User: A cupin domain-containing protein offers a sheet of strands where greasy side chains lie among charged ones and exposed backbone. How does a helical minibinder cover the greasy parts while satisfying the polar groups?

The target is: MEAYRIKDSQIVAQAEGLRVIDQTLAPGECVPWHLHPDTDDYIICLRGVVEIRELNPAKVTTLKAAQRYRVLKRQPHTTINTSAEDCEILIVQGPGPIDSRTVPGVAR

The starting binder is: MSLEEEVEKLAKKVKKLTDEDEIMEELTSFLREAKKKGVSLRDIVKFMFKELRKDPLPAMVFVLALQDVYPEFPDEYKEDLKKFLNN

Co-folded model of the target and the binder:
């Protein structure tokens, strides 16, 4: 997956078949459309509000603090901050081989 | 039984399970009782990842269980994840 710019991104933990990432998105920032072939993504909103958009089928999920959403393996998705304040999310990836693949032909 | 022994016993139990919901129920039940009793979150995380660091399914579910039971203290368990889970 190609590099993208958000306000902050740090790997909190990395172990066999498990990765935990802490991300801060400023207003309007996103993690571009991608999927994980072999792992689910659990996206946890720690503060603020974040929107998760999926394809095949199309779906929009909004998370506020303390809420989480499971994106299944192979599900194309993006996370975006459509609000006016920073948001912070925790991404828990696993179990299994960690890999991210860009989804071609989708805007942004 | 010491906290470390309790966590070791729980870890051995959940390592044998393959169903995420069953693992989640076991872990959240333990964490809710521990939180009610004021047991050290740091010690629980330390002992649990000592047992689970090569077992990605129960380790992942434990992170989710921490979020479920300790949603008000994300900075605390994030720092403990950094300290006790990394290779």
């Amino acid at each position: 997956m190609e590099a993208y710019r958000i306000k902050d991104s740090q790997i909190v933990a990395q172990a066999e078949g498990l990765r935990v990432i802490d991300q801060t998105l400023a207003p309007g920032e996103c993690v571009p459309w991608h999927l994980h072939p072999d792992t689910d993504d659990y996206i946890i909103c720690l503060r603020g509000v974040v929107e998760i958009r999926e394809l095949n089928p199309a779906k929009v999920t909004t998370l506020k603090a303390a809420q989480r959403y499971r994106v299944l393996k192979r599900q194309p998705h993006t996370t975006i901050n459509t609000s006016a304040e920073d948001c912070e999310i925790l991404i828990v990836q696993g179990p299994g081989p960690i890999d991210s693949r860009t989804v071609p032909g989708v805007a942004r | 039984m010491s906290l470390e022994e309790e966590v070791e016993k729980l870890a051995k139990k959940v390592k044998k399970l393959t169903d995420e919901d069953e693992i989640m129920e076991e872990l959240t039940s333990f964490l809710r009782e521990a939180k009610k009793k004021g047991v050290s979150l740091r010690d629980i995380v330390k002992f649990m990842f000592k047992e689970l660091r090569k077992d990605p399914l129960p380790a992942m579910v434990f992170v989710l269980a921490l979020q479920d039971v300790y949603p008000e203290f994300p900075d605390e368990y994030k720092e403990d994840l950094k300290k006790f889970l990394n290779n």

Expert: All structures and binding effects here come from a prediction model, not from laboratory measurement. The binder's fourth helix lays M60 and L64 over the target's L18, Y42 and V92, while its Q67 and D68 meet the target's R68. From the fifth helix, binder K78 pairs with the target's D22 and E88. Binder E20 reaches the target's R70, and the binder's tail follows the target strand from V12 to A15.

User: What happens when the binder takes L64V and L85K?

Expert: This mutant is predicted to bind far worse. Binder L64 rests on the target's Y42, R68 and V92, whereas the shorter valine meets I44 and R68 in a changed pose. Lysine gives up the tail leucine's hold on the target's A13 and A15. Both mutations reduce hydrophobic coverage, and either could be responsible.

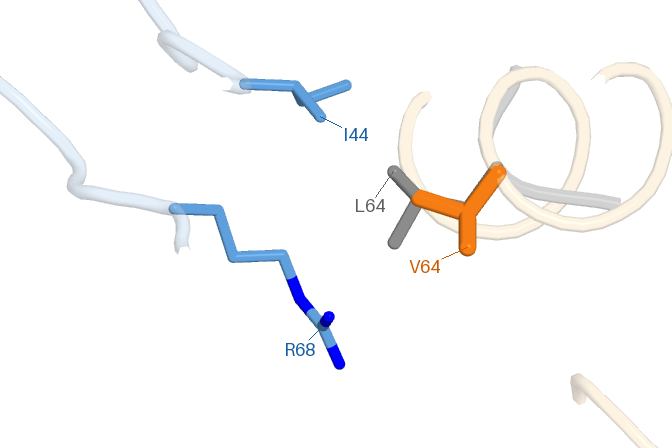
L64V near the target's I44 and R68, with the old binder laid onto the new pose, the old side chain gray, the new one orange and target residues blue. Each close-up shows one of several predicted models, with close polar atoms joined by dashes; some don't hold up in repeat predictions, and the text doesn't count them.

User: What about Q67Y in the fourth helix?

Expert: Computed binding stays about level. The glutamine touches the target's I44 and hydrogen-bonds to R68 and the A66 backbone. Tyrosine exchanges those bonds for packing across the target's I44, L46 and L90, apparently an even trade. The starting binder remains the best design so far.

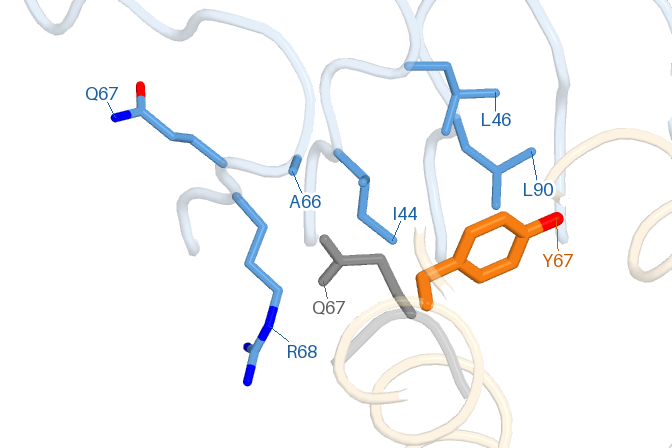
Q67Y with the target's I44, L46, A66, R68 and L90.

User: And Q67E together with K82P?

Expert: That is a large predicted loss. No reliable pose emerges, so the new contacts are unknown. Proline may disrupt the fifth helix where binder K82 touches the target's V12, and glutamate cannot donate a hydrogen bond to the target's A66 backbone. Neither explanation is isolated.

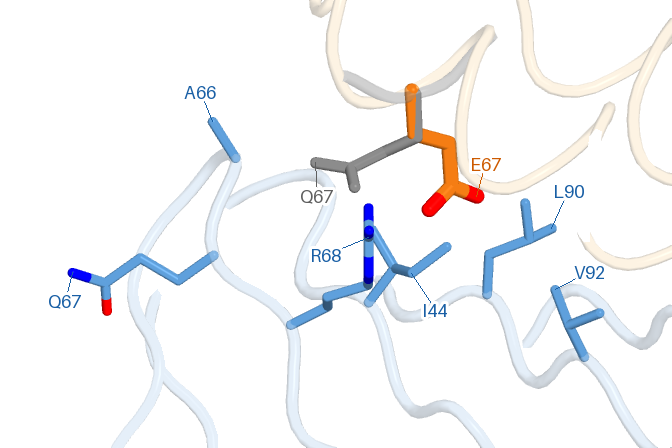
Q67E laid onto the earlier pose, near the target's I44, A66 and R68.

User: What does L81F do in the fifth helix?

Expert: The modelled interaction gets much weaker. Leucine lies against the target's V12, while phenylalanine settles on A13 and V20. The ring still finds hydrophobic partners, so its shape or bulk may be the difficulty.

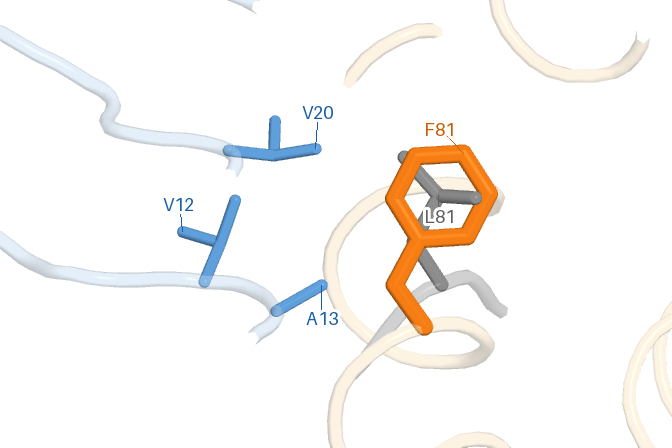
L81F with the target's V12, A13 and V20.

User: How do A59L and N86S fare?

Expert: Computed binding goes down. Leucine packs against the target's L18, which alanine only grazes. However, serine loses the asparagine's hydrogen bonds to the target's V12 and Q14 backbone, and binder L81 slips off V12. A loosened tail could outweigh the added packing, though the mutations come as a pair.

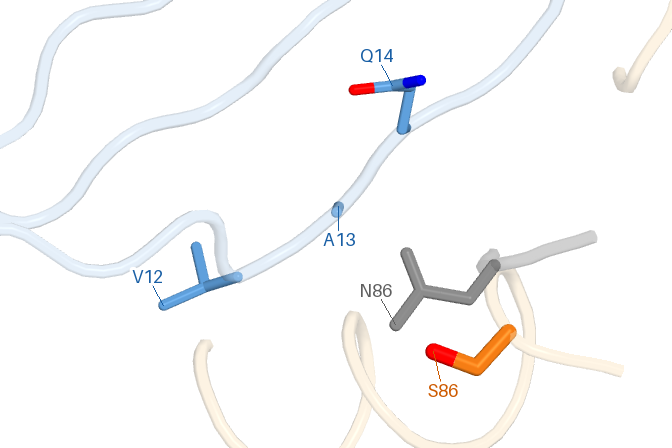
N86S with the target's V12, A13 and Q14.

User: What about T18K, in a binder loop?

Expert: It is predicted to bind better and becomes the best design so far, so later mutants carry K18. Neither threonine nor lysine keeps contact with the target. Elsewhere, binder L85 gains the target's L18 while binder L81 eases off V12, but these shifts do not clearly explain the gain.

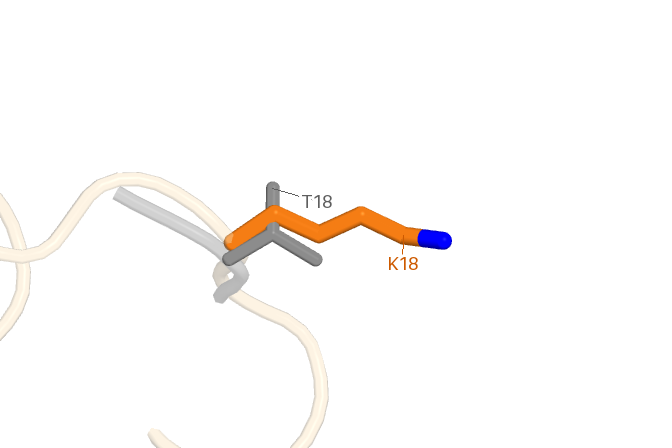
T18K, with no target residue near enough to draw.

User: And D43E in the third helix?

Expert: Predicted binding is essentially unchanged, and D43 stays. Both side chains are acidic and neither engages the target, so the extra length probably matters little.

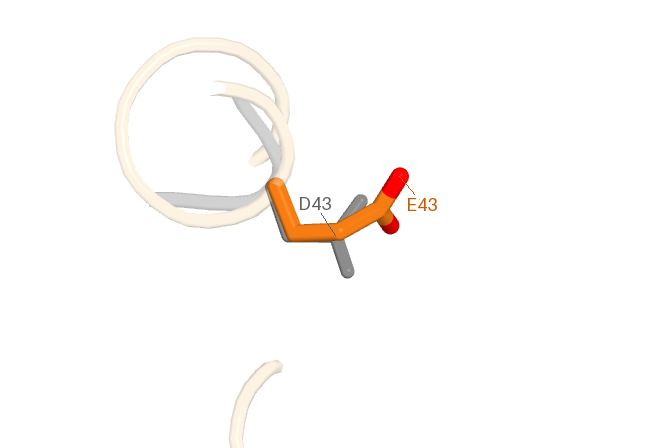
D43E, with no target residue in range.

User: What comes of V63W with K78I?

Expert: The pair brings a large predicted loss. Tryptophan spreads from the valine's partner, target V92, onto A13, V20 and L90. Isoleucine forfeits the lysine's salt bridges to the target's D22 and E88, although binder K82 picks up D22. Binder L64 also leaves the target's V92. Lost charge pairing and crowding by the ring are both plausible causes.

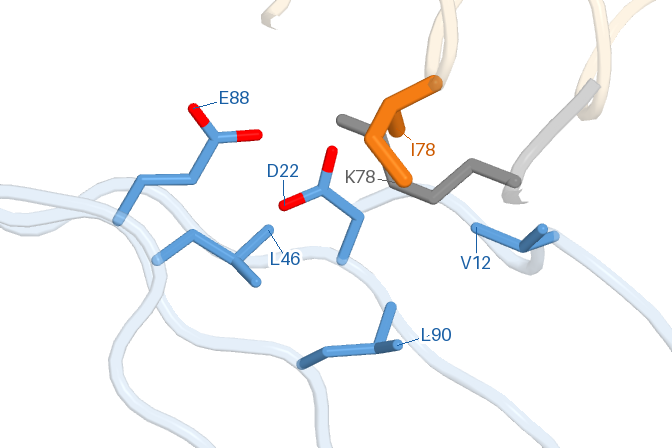
K78I with the target's D22, L46, E88 and L90.

User: Suppose E20Y is combined with Q67Y?

Expert: Computed binding falls sharply. Binder Y67 again covers the target's I44, L46 and L90. Binder Y20 leans on the target's Y42, without the glutamate's hydrogen bond to it or salt bridge to R70. Since Q67Y alone is neutral in the starting binder, suspicion falls mainly on E20Y.

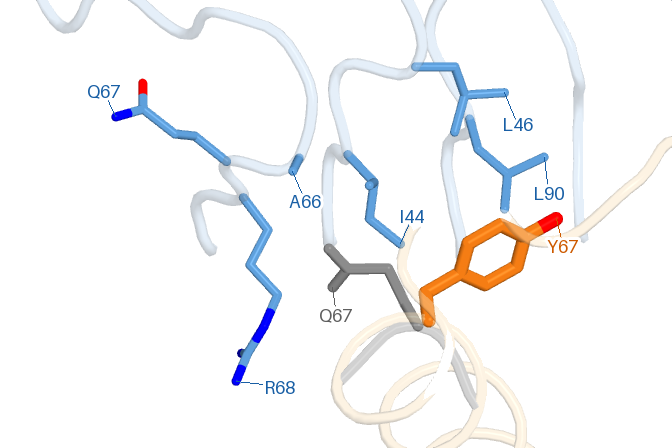
Q67Y in this double mutant, with the target's I44, L46, R68 and L90.

User: What about M24Y and L81D?

Expert: This mutant is predicted to bind much worse. Its pose changes, and the tyrosine loses the methionine's faint contact with the target's R68. Aspartate only brushes the target's Q10, away from the leucine's neighbours V12, A13 and V20. A charge probably suits that greasy patch poorly, but M24Y may contribute.

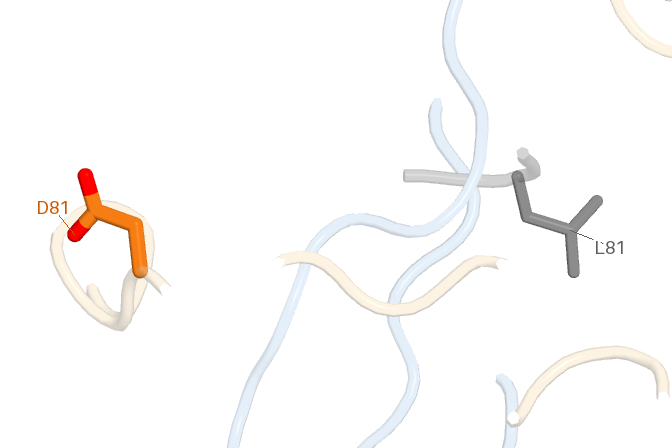
L81D, with the old binder laid onto the new pose and no target residue close enough to draw.

User: How about K82V with L85F?

Expert: The modelled interaction weakens greatly. Valine keeps the lysine's contact with the target's V12 and adds a backbone hydrogen bond to it. Phenylalanine, though, touches only the target's A13, where leucine also reaches A15 and L18. Binder V63 loses the target's V92 too, suggesting that the pair disturbs the wider fit.

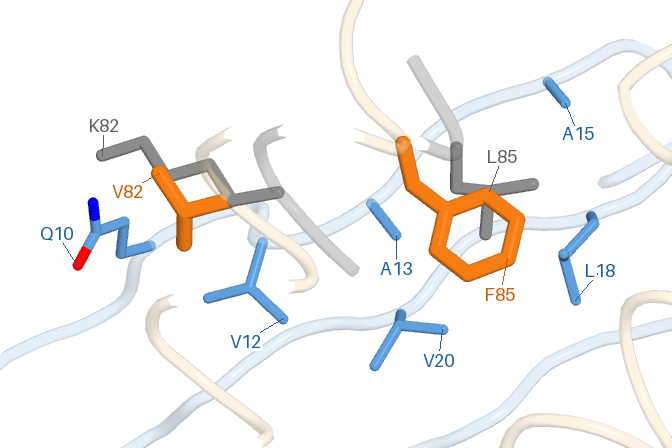
K82V and L85F with the target's V12, A13, A15 and L18.

User: What does L57Y do in the fourth helix?

Expert: It gives a large predicted loss. Tyrosine sits on the target's P95 just as leucine does, but binder L64 loses the target's V92 and its backbone hydrogen bond to R68, and binder K78 leaves L46. The larger ring may nudge the helix out of position.

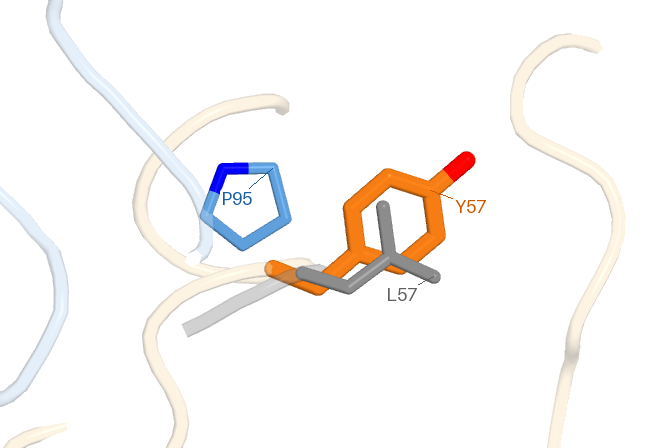
L57Y beside the target's P95.

User: And N86L in the tail?

Expert: Computed binding drops steeply. Leucine packs on the target's V12 and A13 but cannot reproduce the asparagine's hydrogen bonds to the V12 and Q14 backbone. Binder V63 and L64 also come off the target's V92. As serine loses the same bonds, the amide likely anchors the tail to this strand.

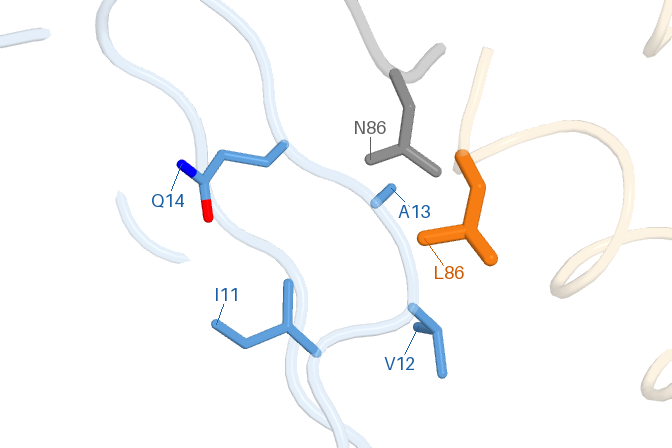
N86L with the target's V12, A13 and Q14.

User: What if Q67Y accompanies L81F?

Expert: The combination is predicted to bind far worse. Tyrosine makes its usual trade of hydrogen bonds for packing, and phenylalanine presses on the target's V12 and V20, which leucine only skims. Binder K78 loses the target's L46 and L90, and binder D75 approaches the like-charged target E88. The single mutants point to L81F as the likelier cause.

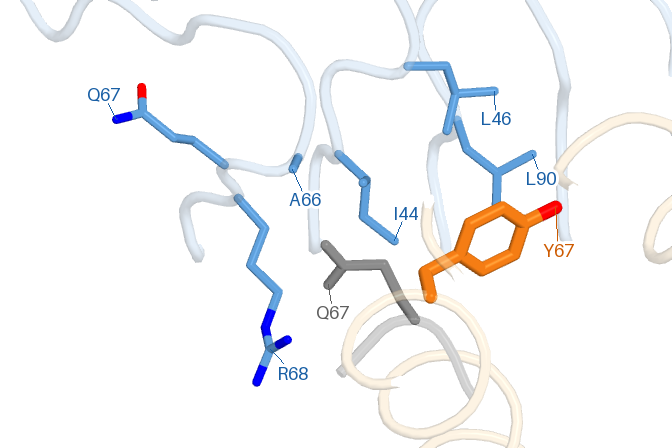
Q67Y in the mutant with L81F, near the target's I44, L46 and L90.

User: What about L64Q and K78Y?

Expert: The predicted loss is large. The model finds no dependable pose, so any reason is tentative. Glutamine puts a polar group where leucine covers the target's Y42 and V92, while tyrosine removes the positive charge facing the target's D22 and E88.

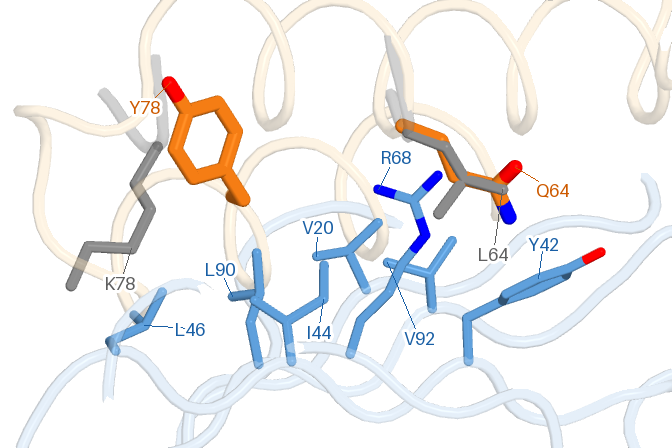
L64Q and K78Y laid onto the earlier pose, near the target's Y42, L46, R68, L90 and V92.

User: How does P56N with N87S turn out?

Expert: The modelled interaction becomes much weaker. Asparagine keeps the proline's contacts with the target's G17 and P95 and adds a hydrogen bond to the E16 backbone. Serine loses only a glancing contact with the target's Q14. The contacts do not explain this, though proline's rigidity may help shape the fourth helix.

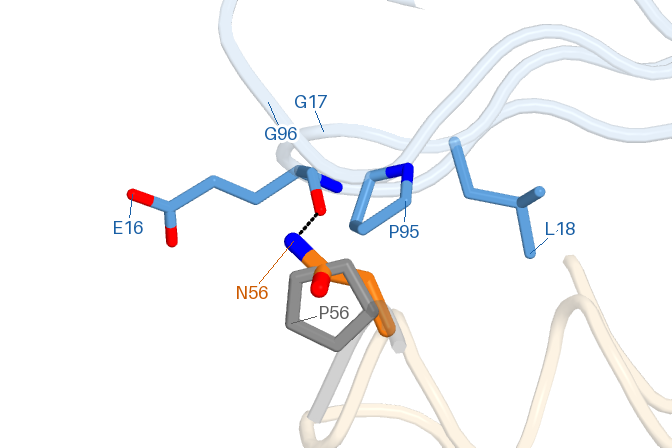
P56N with the target's E16, G17 and P95.

User: And M60N with Q67L?

Expert: Computed binding goes far down. Asparagine hydrogen-bonds to the target's G17 backbone and keeps L18, G94 and P95, but lacks the methionine's contact with Y42. Leucine stays on the target's I44 while losing the bond to A66. Because binder position 67 tolerates tyrosine, a short polar residue at 60 seems the likelier problem.

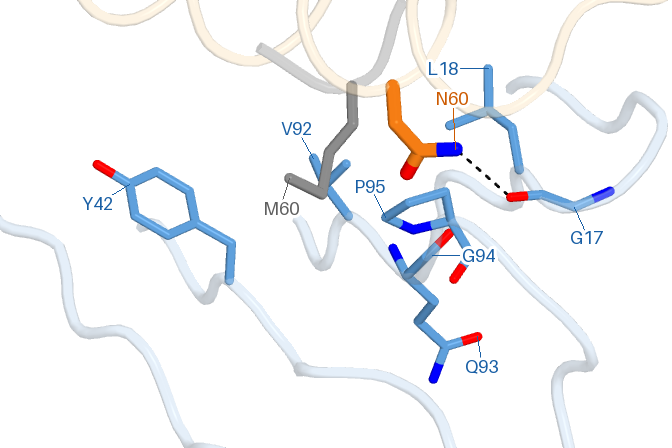
M60N with the target's G17, L18, Y42, G94 and P95.

User: What about T28A and R42E, in the second and third helices?

Expert: They bring a predicted gain, and both are kept in the best design so far. Neither position holds contact with the target before or after, so contacts offer no explanation. Alanine favors helices and glutamate shifts the binder's charge, but their contributions cannot be separated.

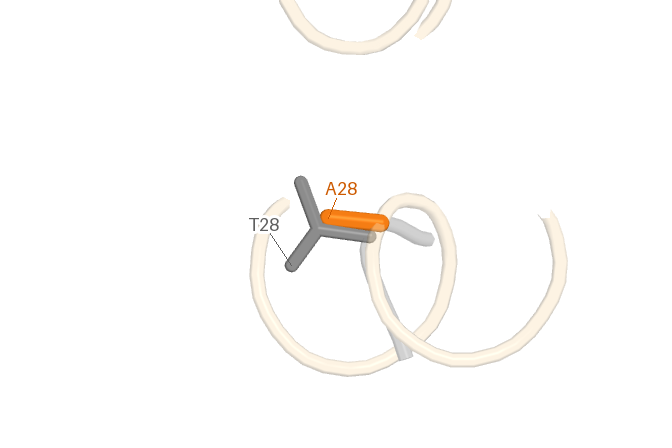
T28A, with no target residue nearby to draw.

User: What does Q67V do?

Expert: The modelled interaction is about as strong as before, so glutamine stays. Valine keeps the target's I44 without the hydrogen bonds to A66 and R68, and binder L64 loses R68 as well. As with tyrosine, those bonds appear dispensable.

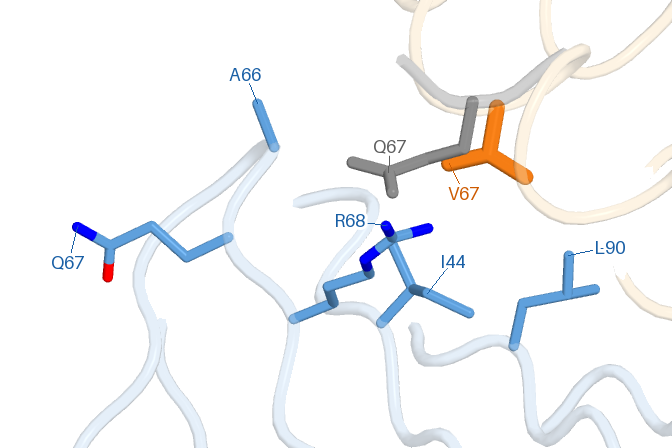
Q67V with the target's I44, A66 and R68.

User: Which design comes out ahead, and what does this target want?

Expert: The best overall carries T18K, T28A and R42E, and is predicted to bind better than the start, with a confidently modelled interface.

Its sequence is: MSLEEEVEKLAKKVKKLKDEDEIMEELASFLREAKKKGVSLEDIVKFMFKELRKDPLPAMVFVLALQDVYPEFPDEYKEDLKKFLNN

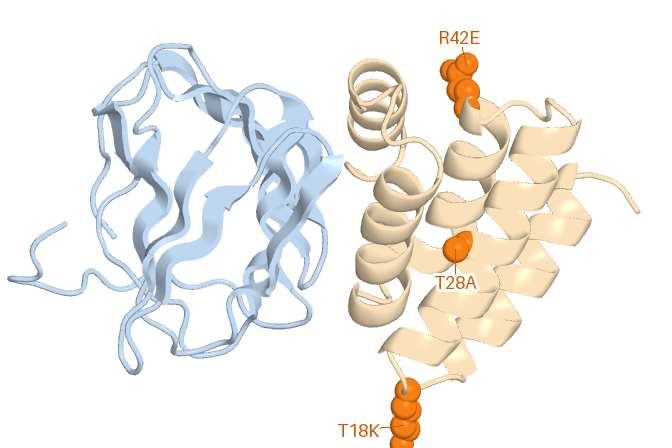
The final complex, with the target pale blue, the binder pale orange and side chains that differ from the start as orange spheres.

The predictions favor keeping the original interface, with gains coming from positions outside it. They favor nonpolar binder residues of moderate size: M60, V63 and L64 over the target's L18, Y42 and V92, P56 and L57 against the target's P95, and L81 and L85 along the target strand from V12 to A15.

Around that core, they favor matched polar groups: binder E20 for the target's R70, D68 for its R68, K78 for its D22 and E88, and N86 for its V12 and Q14 backbone. Binder position 67, beside the target's I44, accepts glutamine, tyrosine or valine.

The clearest things to avoid, each shown by a single mutation, are aromatic rings at binder positions 57 and 81 and leucine in place of N86. Paired mutations also argue, less directly, against polar residues in the core and against removing the charges at binder positions 20 and 78.